The starting design was a 122-residue nanobody modelled against an OmpR/PhoB-type domain-containing protein from an unclassified Azospirillum.

Target sequence: MEGVLSLGVFGLPHRQLEAVRAGAFELLDVSPDQAAAAPVAAFLLGWDGQAPAAARRVRGAGYGGPLIAALDGHNVDAIAAALAHGCDDAQAFPLHPRELAARIAAIRRRAAPPLRTRVRCGRLEIGRDGSDPLVDGKPLKVSPNCAKVLGIVAAARHPVPLPRIATALYGDDPPPSKTVNTYLCMLRSIMAAATGEDGWLALHDGGYVLHRPVG

Starting nanobody: QVQLQESGGGLVQAGGSLRLSCAVSGSSISRLNMGWYRQAPGKQREFVASISFEGNTNYRDSVKGRFTISRDNAKNTVYLQMNSLKPEDTAVYYCNAWPPDLLGLGFGYNYWGQGTQVTVSS

In silico complex, binder last:
């Protein structure tokens, strides 16, 4: 059987899902806490009074894919809240399935930088190919695993939990997450020493991000 | 081409047990996350259990303690042991497989079996 795009859904009433059911999607009823474990191409979140907390739970659980708020109509406060709490888009539903597919693809394109593109974060340049990171154009010598950890975090659009970093680094047979935490500690020290600034690798909502330090 | 074939469904009385199997061809499951979902008429397909390629398991709250997912990489098969079955567990049960999301961009396509009917009579 050929592959199918699955959409996680939570908190959407039946009327909002009518058009999407007619599309070539498999709809999965998935709670926010389980979003990272679900095999979904995108997660649709019905936008009500509890939705900001649910959106943060989705991201806090480690879900880094497209997250779209499903609104009942135009609502500037709801749109702003959705985007502020980690949604990539906020749209009135029902939404035509071809439009939904196009918006998911657009979110994924923005998230998937070109293979040869280096990530820039202030004074840092970080390769996705495992090359040494650059500070002000000069190589920062780190172990190959440290360089890979930095590249994994830098390439992600959303915070990366330790288990996800371990999986990305080691694949099928990751060591205990304690080993990954050691690399993150070493990176924080090396980056602080090289730049004179702390905060390049920050913990947000249960995952690590690459941030330009404030200060 | 990854293909999944479920077996082991059937009719069982409340309180009974069933063991579902999902045989996978076209790829080794050692590199795949595996899961069980179920769908009752008129409802969206809902999560039941998953087991990552690392062996980490997750369960829907309503089945915790009653259902156990396991994998046998040598037989390229995943199992769902269902104990203490209730009428509300009645559904078509689907096995699925998907690769790890190593970049955190969300999952792409995943693969589904054809489903096996589980009916729990009162």
């Amino acid at each position: 059987m050929e592959g199918v795009l699955s959409l996680g859904v939570f908190g959407l009433p039946h009327r909002q899902l009518e058009a999407v059911r007619a599309g070539a999607f498999e709809l999965l009823d998935v709670s926010p806490d389980q979003a990272a474990a679900a095999p979904v191409a995108a997660f649709l979140l019905g936008w009500d009074g509890q939705a900001p907390a649910a959106a943060r739970r989705v991201r806090g659980a480690g879900y880094g894919g497209p997250l779209i708020a499903a609104l009942d109509g135009h609502n500037v406060d709801a749109i702003a809240a959705a985007l502020a709490h980690g949604c990539d888009d906020a749209q009135a539903f029902p939404l035509h399935p071809r439009e939904l597919a196009a918006r998911i693809a657009a979110i994924r394109r923005r998230a998937a930088p070109p293979l040869r593109t280096r990530v820039r974060c202030g004074r840092l340049e970080i390769g996705r190919d495992g090359s040494d990171p650059l500070v002000d154009g000069k190589p920062l010598k780190v172990s190959p695993n440290c360089a890979k950890v930095l590249g994994i975090v830098a390439a992600a659009r959303h915070p990366v939990p330790l288990p996800r970093i371990a999986t990305a680094l080691y694949g099928d047979d990751p060591p205990p997450s304690k080993t990954v935490n050691t690399y993150l500690c070493m990176l924080r020290s090396i980056m602080a020493a090289a730049t004179g600034e702390d905060g390049w690798l920050a913990l947000h909502d249960g995952g690590y991000v690459l941030h330009r330090p404030v200060g | 081409q990854v293909q999944l074939q479920e077996s082991g469904g059937g009719l069982v009385q409340a309180g009974g047990s069933l063991r579902l199997s999902c045989a996978v061809s076209g790829s080794s499951i050692s590199r795949l996350n595996m899961g069980w979902y179920r769908q009752a008429p008129g409802k969206q397909r809902e999560f039941v259990a998953s087991i990552s390629f690392e062996g980490n398991t997750n369960y829907r709250d309503s089945v915790k303690g009653r259902f156990t997912i396991s994998r046998d990489n040598a037989k390229n098969t995943v199992y769902l042991q269902m104990n203490s079955l209730k009428p509300e567990d009645t559904a078509v049960y689907y096995c699925n497989a998907w690769p790890p999301d190593l970049l955190g961009l969300g999952f792409g396509y995943n693969y589904w079996g054809q489903g096996t009917q589980v009916t729990v009579s009162s």

Every structure and binding effect described here was computed, and none was measured. Residues are numbered sequentially along each chain, without an antibody numbering scheme.

The nanobody met the target with both its framework and its CDR3 loop. Framework residues Y37, Q44, R45, E46 and W112 lay against the target strand from E26 to D29, with R45 forming a salt bridge to target E26. In CDR3, W98 rested on target P39, L105 reached target R108 and A111, and residues 109 to 111 followed the target's N-terminal segment.

The first variant combined two changes in CDR2, F to I at position 53 and Y to D at position 59. F53 had no stable partner, while Y59 made a backbone hydrogen bond to target Q34. Predicted affinity was essentially unchanged. The binder shifted, I53 and D59 only grazed target R164 and Q34 respectively, and binder F47 lost its contact with Q34. The starting design remained the parent, the best design so far and the basis for further changes.

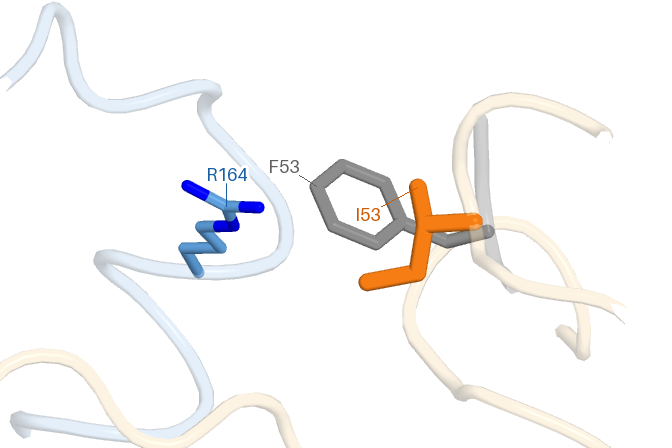
F to I at position 53 beside target R164, with the old side chain gray, the new one orange and target residues blue. Here and below, any dashes link polar atoms that lie close in one sampled model; the text follows the consensus of the predictions, so the two can differ.

The same unengaged phenylalanine was then changed alone, F to M at position 53. By the model, this variant was about as likely to bind as the parent, and it was not kept. M53 settled against target P163 and R164 in a shifted pose, so an added contact need not bring a gain.

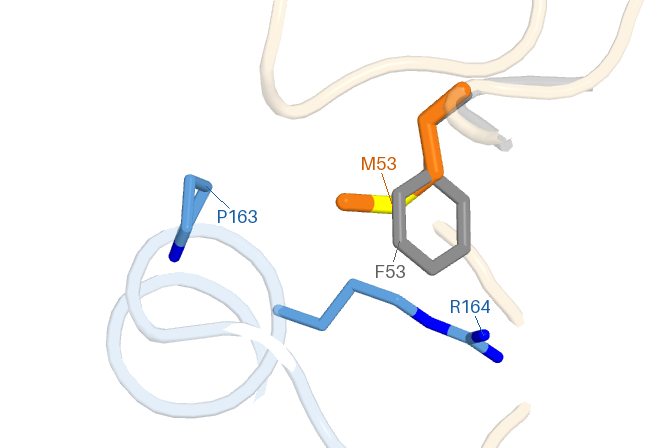
F to M at position 53, with target P163 and R164.

In CDR3, Y to D at position 109 replaced a ring that lay across target G3, V4 and L5. Predicted affinity decreased, and the binder could not be placed reliably. A short carboxylate, costly to strip of water, probably made a poor cover for this largely nonpolar stretch.

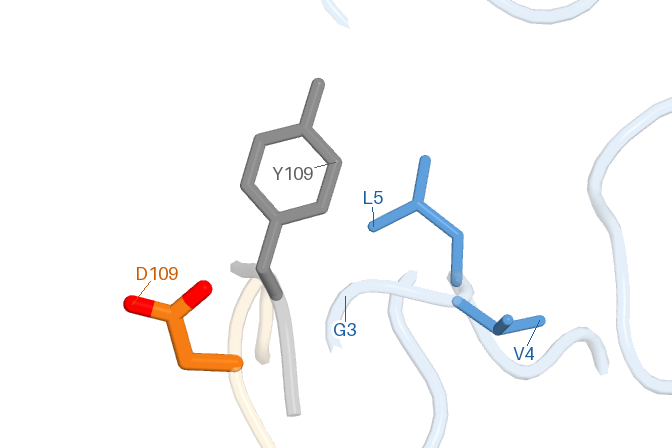
Y to D at position 109, with target G3, V4 and L5.

Another variant paired G to H at position 106 with Y to K at position 109. The glycine had brushed target V40 and R108, and the tyrosine had covered target G3 to L5. Predicted affinity held level, and the parent was retained. In a shifted pose, H106 met target P39, K109 skimmed the tyrosine's former partners, and binder L103 reached target I152, while binder L105 lost its hydrogen bond to target R108. Gains and losses may have cancelled.

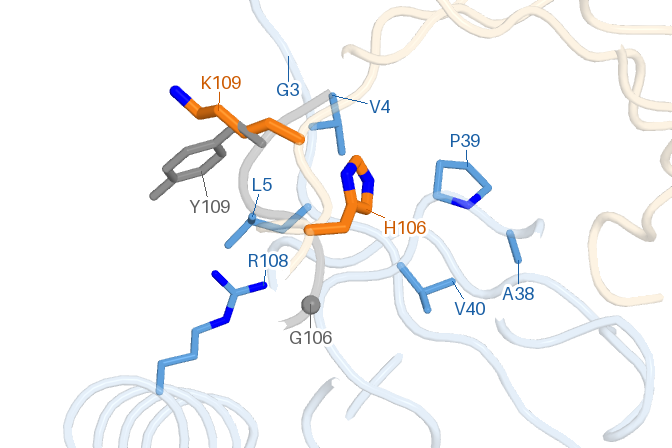
G to H at position 106 and Y to K at position 109, with target G3 to L5, A38 to V40 and R108.

D to G at position 101 came together with G to D at position 104. D101 had no lasting contact, and G104 lightly touched target G64 and G65. The model made this variant less likely to bind and gave it no dependable pose. Moving a glycine and a charge may have disturbed the loop, although neither change could be blamed separately.

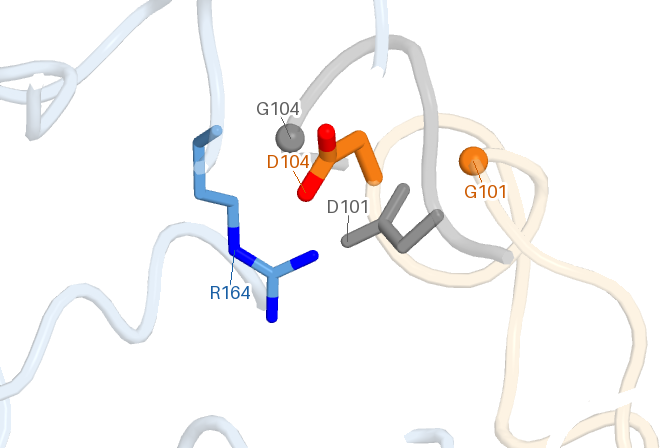
D to G at position 101 and G to D at position 104, overlaid on the parent's pose with target R164.

L to Y at position 105 altered a residue that leaned on target A111 and hydrogen-bonded through its backbone to target R108. There was no appreciable change in predicted affinity, so leucine stayed. The pose moved and the tyrosine found target R157, while binder Y109 lost target L5, apparently an even trade.

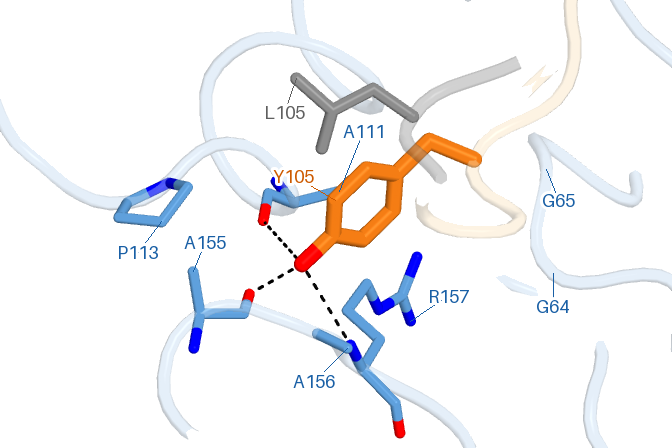
L to Y at position 105, with target residues including A111, P113 and R157.

Y to I at position 111 replaced a ring resting on target E2 and G3. Predicted affinity increased, and this variant became the parent. Yet I111 had no persistent contact in the shifted pose, and binder N110 lost its backbone hydrogen bond with target V4. The contacts did not explain the gain.

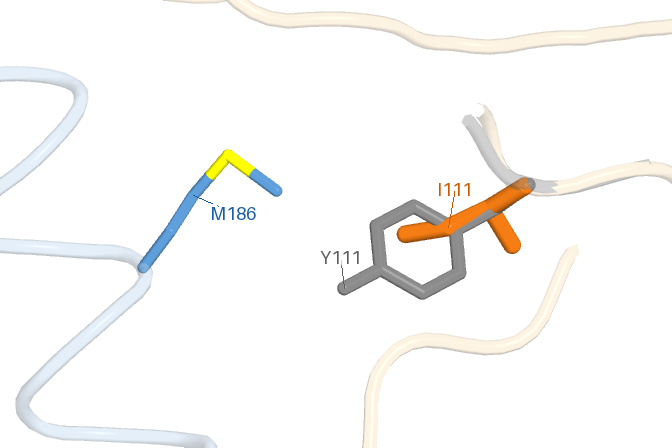
Y to I at position 111, with target M186.

Adjacent residues were changed next, G to P at position 106 and F to S at position 107. In the new parent, both made backbone hydrogen bonds, G106 to target R108 and F107 to target V40. The variant was more likely to bind, by the model, and both changes were carried forward. As the pose shifted, P106 kept the bond to R108 and pressed against target P39, while S107 lay lightly by target L5, A41 and R108. Proline may have stiffened the loop in a useful shape, but the credit belonged to the pair.

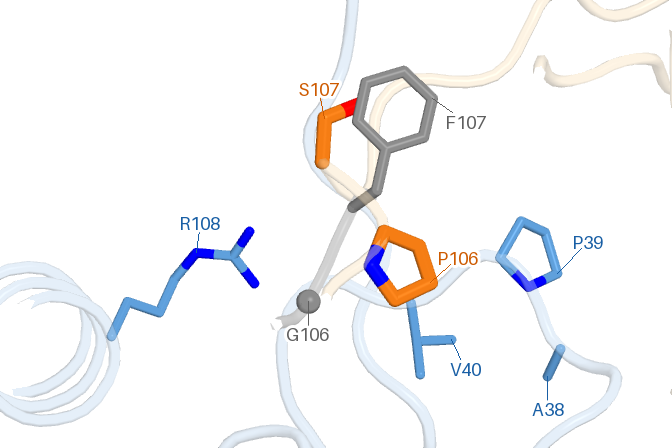
G to P at position 106 and F to S at position 107, with target A38, P39, V40 and R108.

S to L at position 107 enlarged the serine that bordered target L5, A41 and R108. Predicted affinity decreased. Leucine made the same faint contacts, which left the loss unexplained, though its extra nonpolar surface evidently found nothing more to cover.

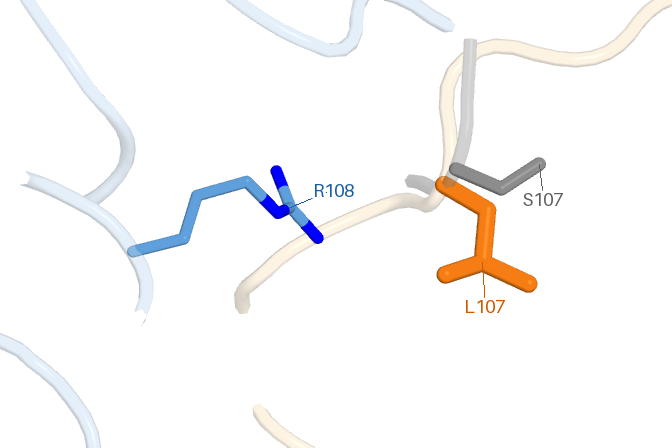
S to L at position 107, with target R108.

L to P at position 105 changed a residue that now lay against target A111 and A112 and still bonded through its backbone to target R108. By the model, binding became less likely. P105 turned to target P39 in a shifted pose. Some contacts formed elsewhere, but hydrogen bonds were lost from binder P106 to target R108 and from binder G108 to target S6. Consecutive prolines probably constrained the backbone in a way that disfavored those bonds.

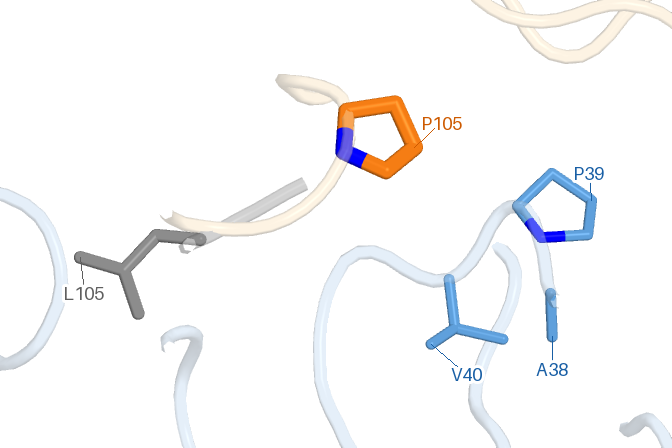
L to P at position 105, with target A38, P39 and V40.

N to S at position 110 shortened a residue that sat on target P39 and hydrogen-bonded to its backbone and to target S6. Predicted affinity increased, and the change was kept. S110 stayed against P39 and restored the backbone pairing with target V4, while binder I111 and W112 gained target M1 and V4 respectively. The smaller side chain may have let the chains fit more closely, outweighing lost hydrogen bonds that included those from binder Y59 to target Q34 and binder G108 to target S6.

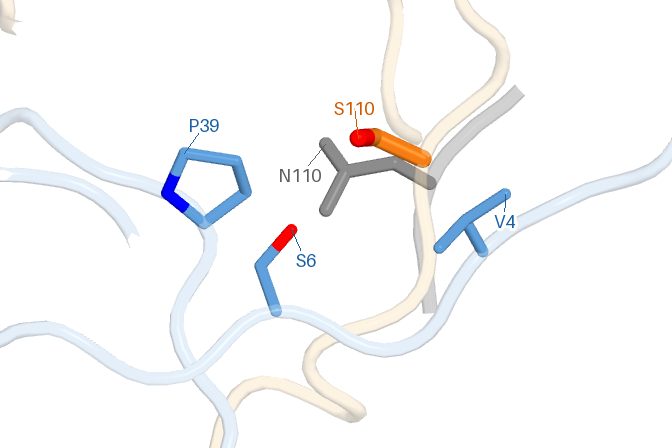
N to S at position 110, with target V4, S6 and P39.

In CDR2, S to T at position 50 added a methyl group to a residue that just reached target A37. The variant was far less likely to bind, by the model. Threonine touched A37 just as lightly, so the contacts offered no explanation. The site may have had little room for a larger side chain.

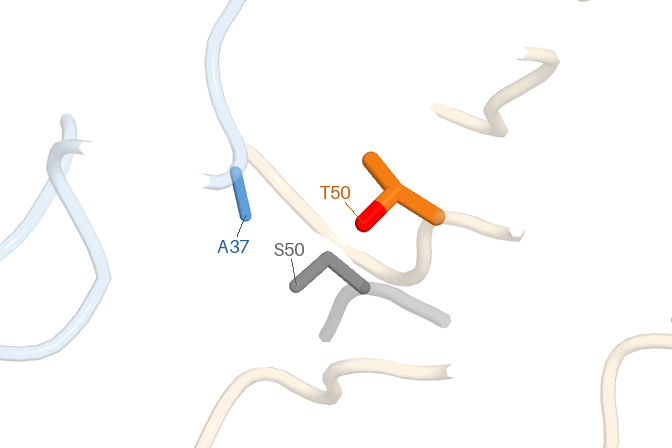
S to T at position 50, with target A37.

L to R at position 103 replaced a leucine in glancing contact with target R128. Predicted affinity increased, making this variant the parent. R103 lay against target L115, and binder F47 gained target V30. No new salt bridge appeared, so arginine may have served through its reach, offering its aliphatic stem to L115 while its charge stayed in water.

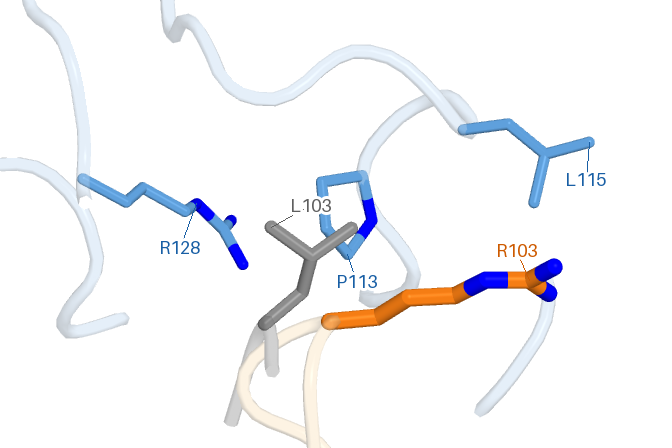
L to R at position 103, with target P113, L115 and R128.

G to Y at position 104 put a ring where the parent had no regular target contact. Predicted affinity decreased sharply. The tyrosine met target A112 and P113, but the binder shifted, parting its L32 from target M1 and its F47 from target V30. The loop may have needed glycine's backbone freedom, a reading consistent with the earlier variant carrying aspartate here.

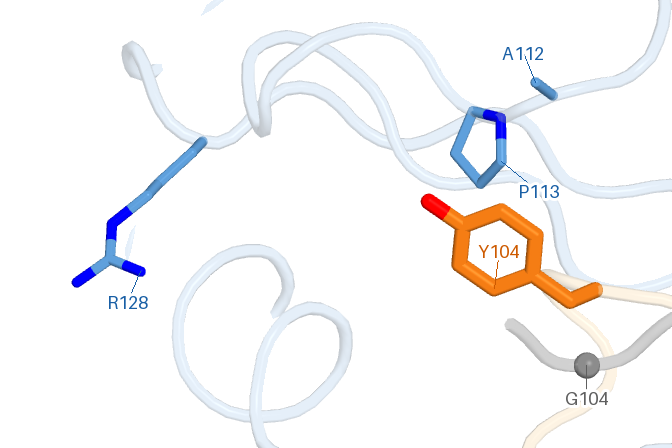
G to Y at position 104, with target A112, P113 and R128.

S to D at position 50 brought a charge to the serine's site at the edge of target A37. The model found binding much less likely. Aspartate still only grazed A37, while binder F47, N58 and R103 lost their contacts with target V30, A37 and L115 respectively. Since neutral threonine had also fared badly, bulk was a more plausible shared cause than charge.

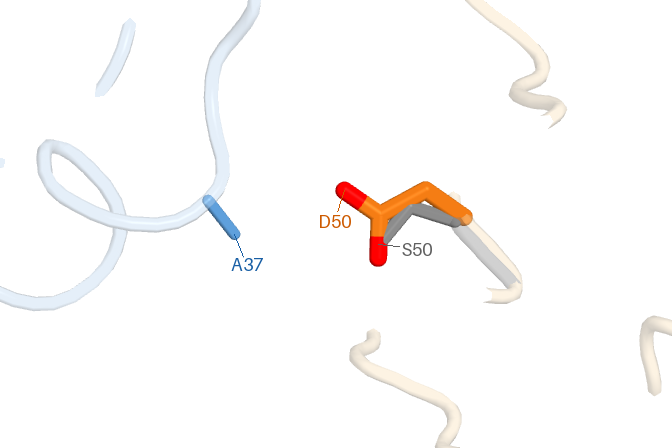
S to D at position 50, with target A37.

W to D at position 98 replaced the indole lying on target P39. Predicted affinity decreased greatly, and no reliable pose emerged. Aromatic faces pair well with proline rings, and a small charged group presumably could not supply that surface.

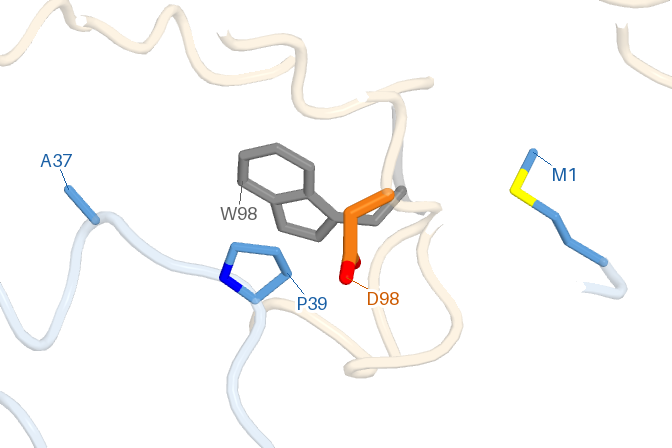
W to D at position 98, overlaid on the parent's pose with target M1, A37 and P39.

L to F at position 102 changed a residue that only brushed target R128. This variant was less likely to bind, by the model. The ring reached target R164, but binder F47 lost target V30, suggesting that a peripheral contact came at the expense of framework packing.

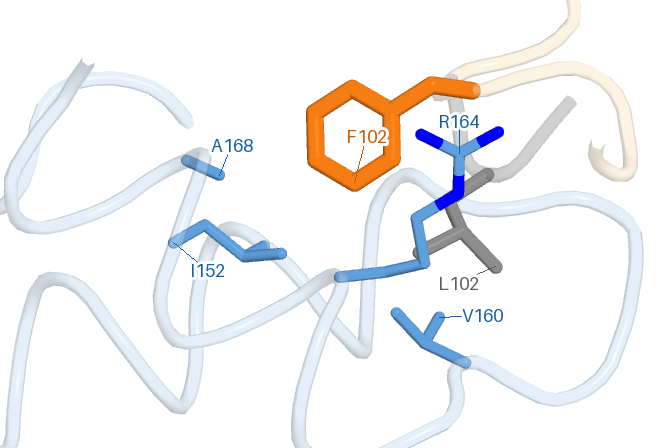
L to F at position 102, with target I152, V160, R164 and A168.

S to A at position 107 removed the hydroxyl from the serine near target L5, A41 and R108. Predicted affinity decreased. Alanine kept only a faint contact with R108. Binder P106 and Y109 gained contacts, but binder L32, R45 and R103 lost their packing against target M1, E26 and L115 respectively. Together with the leucine result, this suggested that the hydroxyl helped to set the loop's shape.

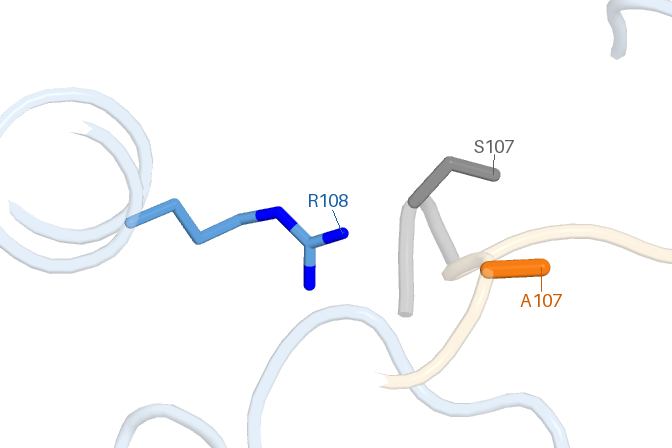
S to A at position 107, with target R108.

The best design overall carried L to R at position 103, G to P at position 106, F to S at position 107, N to S at position 110 and Y to I at position 111, all in CDR3. By the model, it was far more likely to bind than the starting design, and its interface was predicted with confidence.

Final nanobody: QVQLQESGGGLVQAGGSLRLSCAVSGSSISRLNMGWYRQAPGKQREFVASISFEGNTNYRDSVKGRFTISRDNAKNTVYLQMNSLKPEDTAVYYCNAWPPDLRGLPSGYSIWGQGTQVTVSS

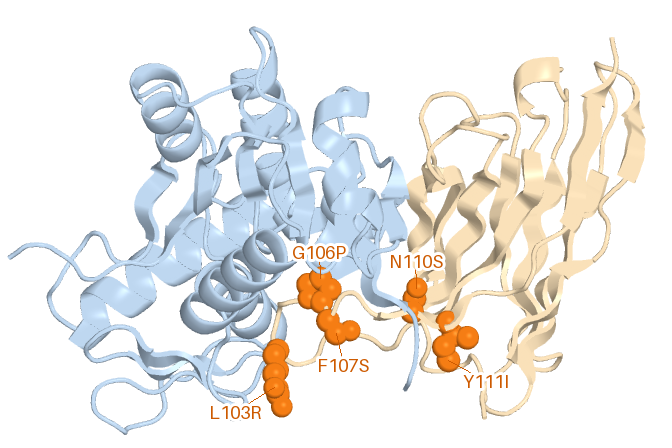
The final complex, with the target pale blue, the binder pale orange and side chains that differ from the start as orange spheres.

The predictions favored a binder that held two target strands and the loop around target P39. On the framework side, Y37, Q44, R45, F47 and W112 covered target E26 to V30, with a positive charge facing E26 and aromatic rings on L28. In CDR3, G108 and S110 paired their backbones with target S6 and V4, Y109 covered target G3 to L5, and I111 met target M1. Binder W98 supplied a broad ring for target P39, and binder L105 and P106 engaged target R108.

Among the side chains tried on the binder, the model preferred a long arginine at 103, proline and serine together at 106 and 107, a small serine at 110 and an aliphatic isoleucine at 111. It disfavored aspartate at 98 or 109, larger replacements for S50 or G104, phenylalanine at 102, proline at 105, and leucine or alanine at 107. New contacts at the margin generally brought no predicted benefit when they cost framework packing or backbone pairing.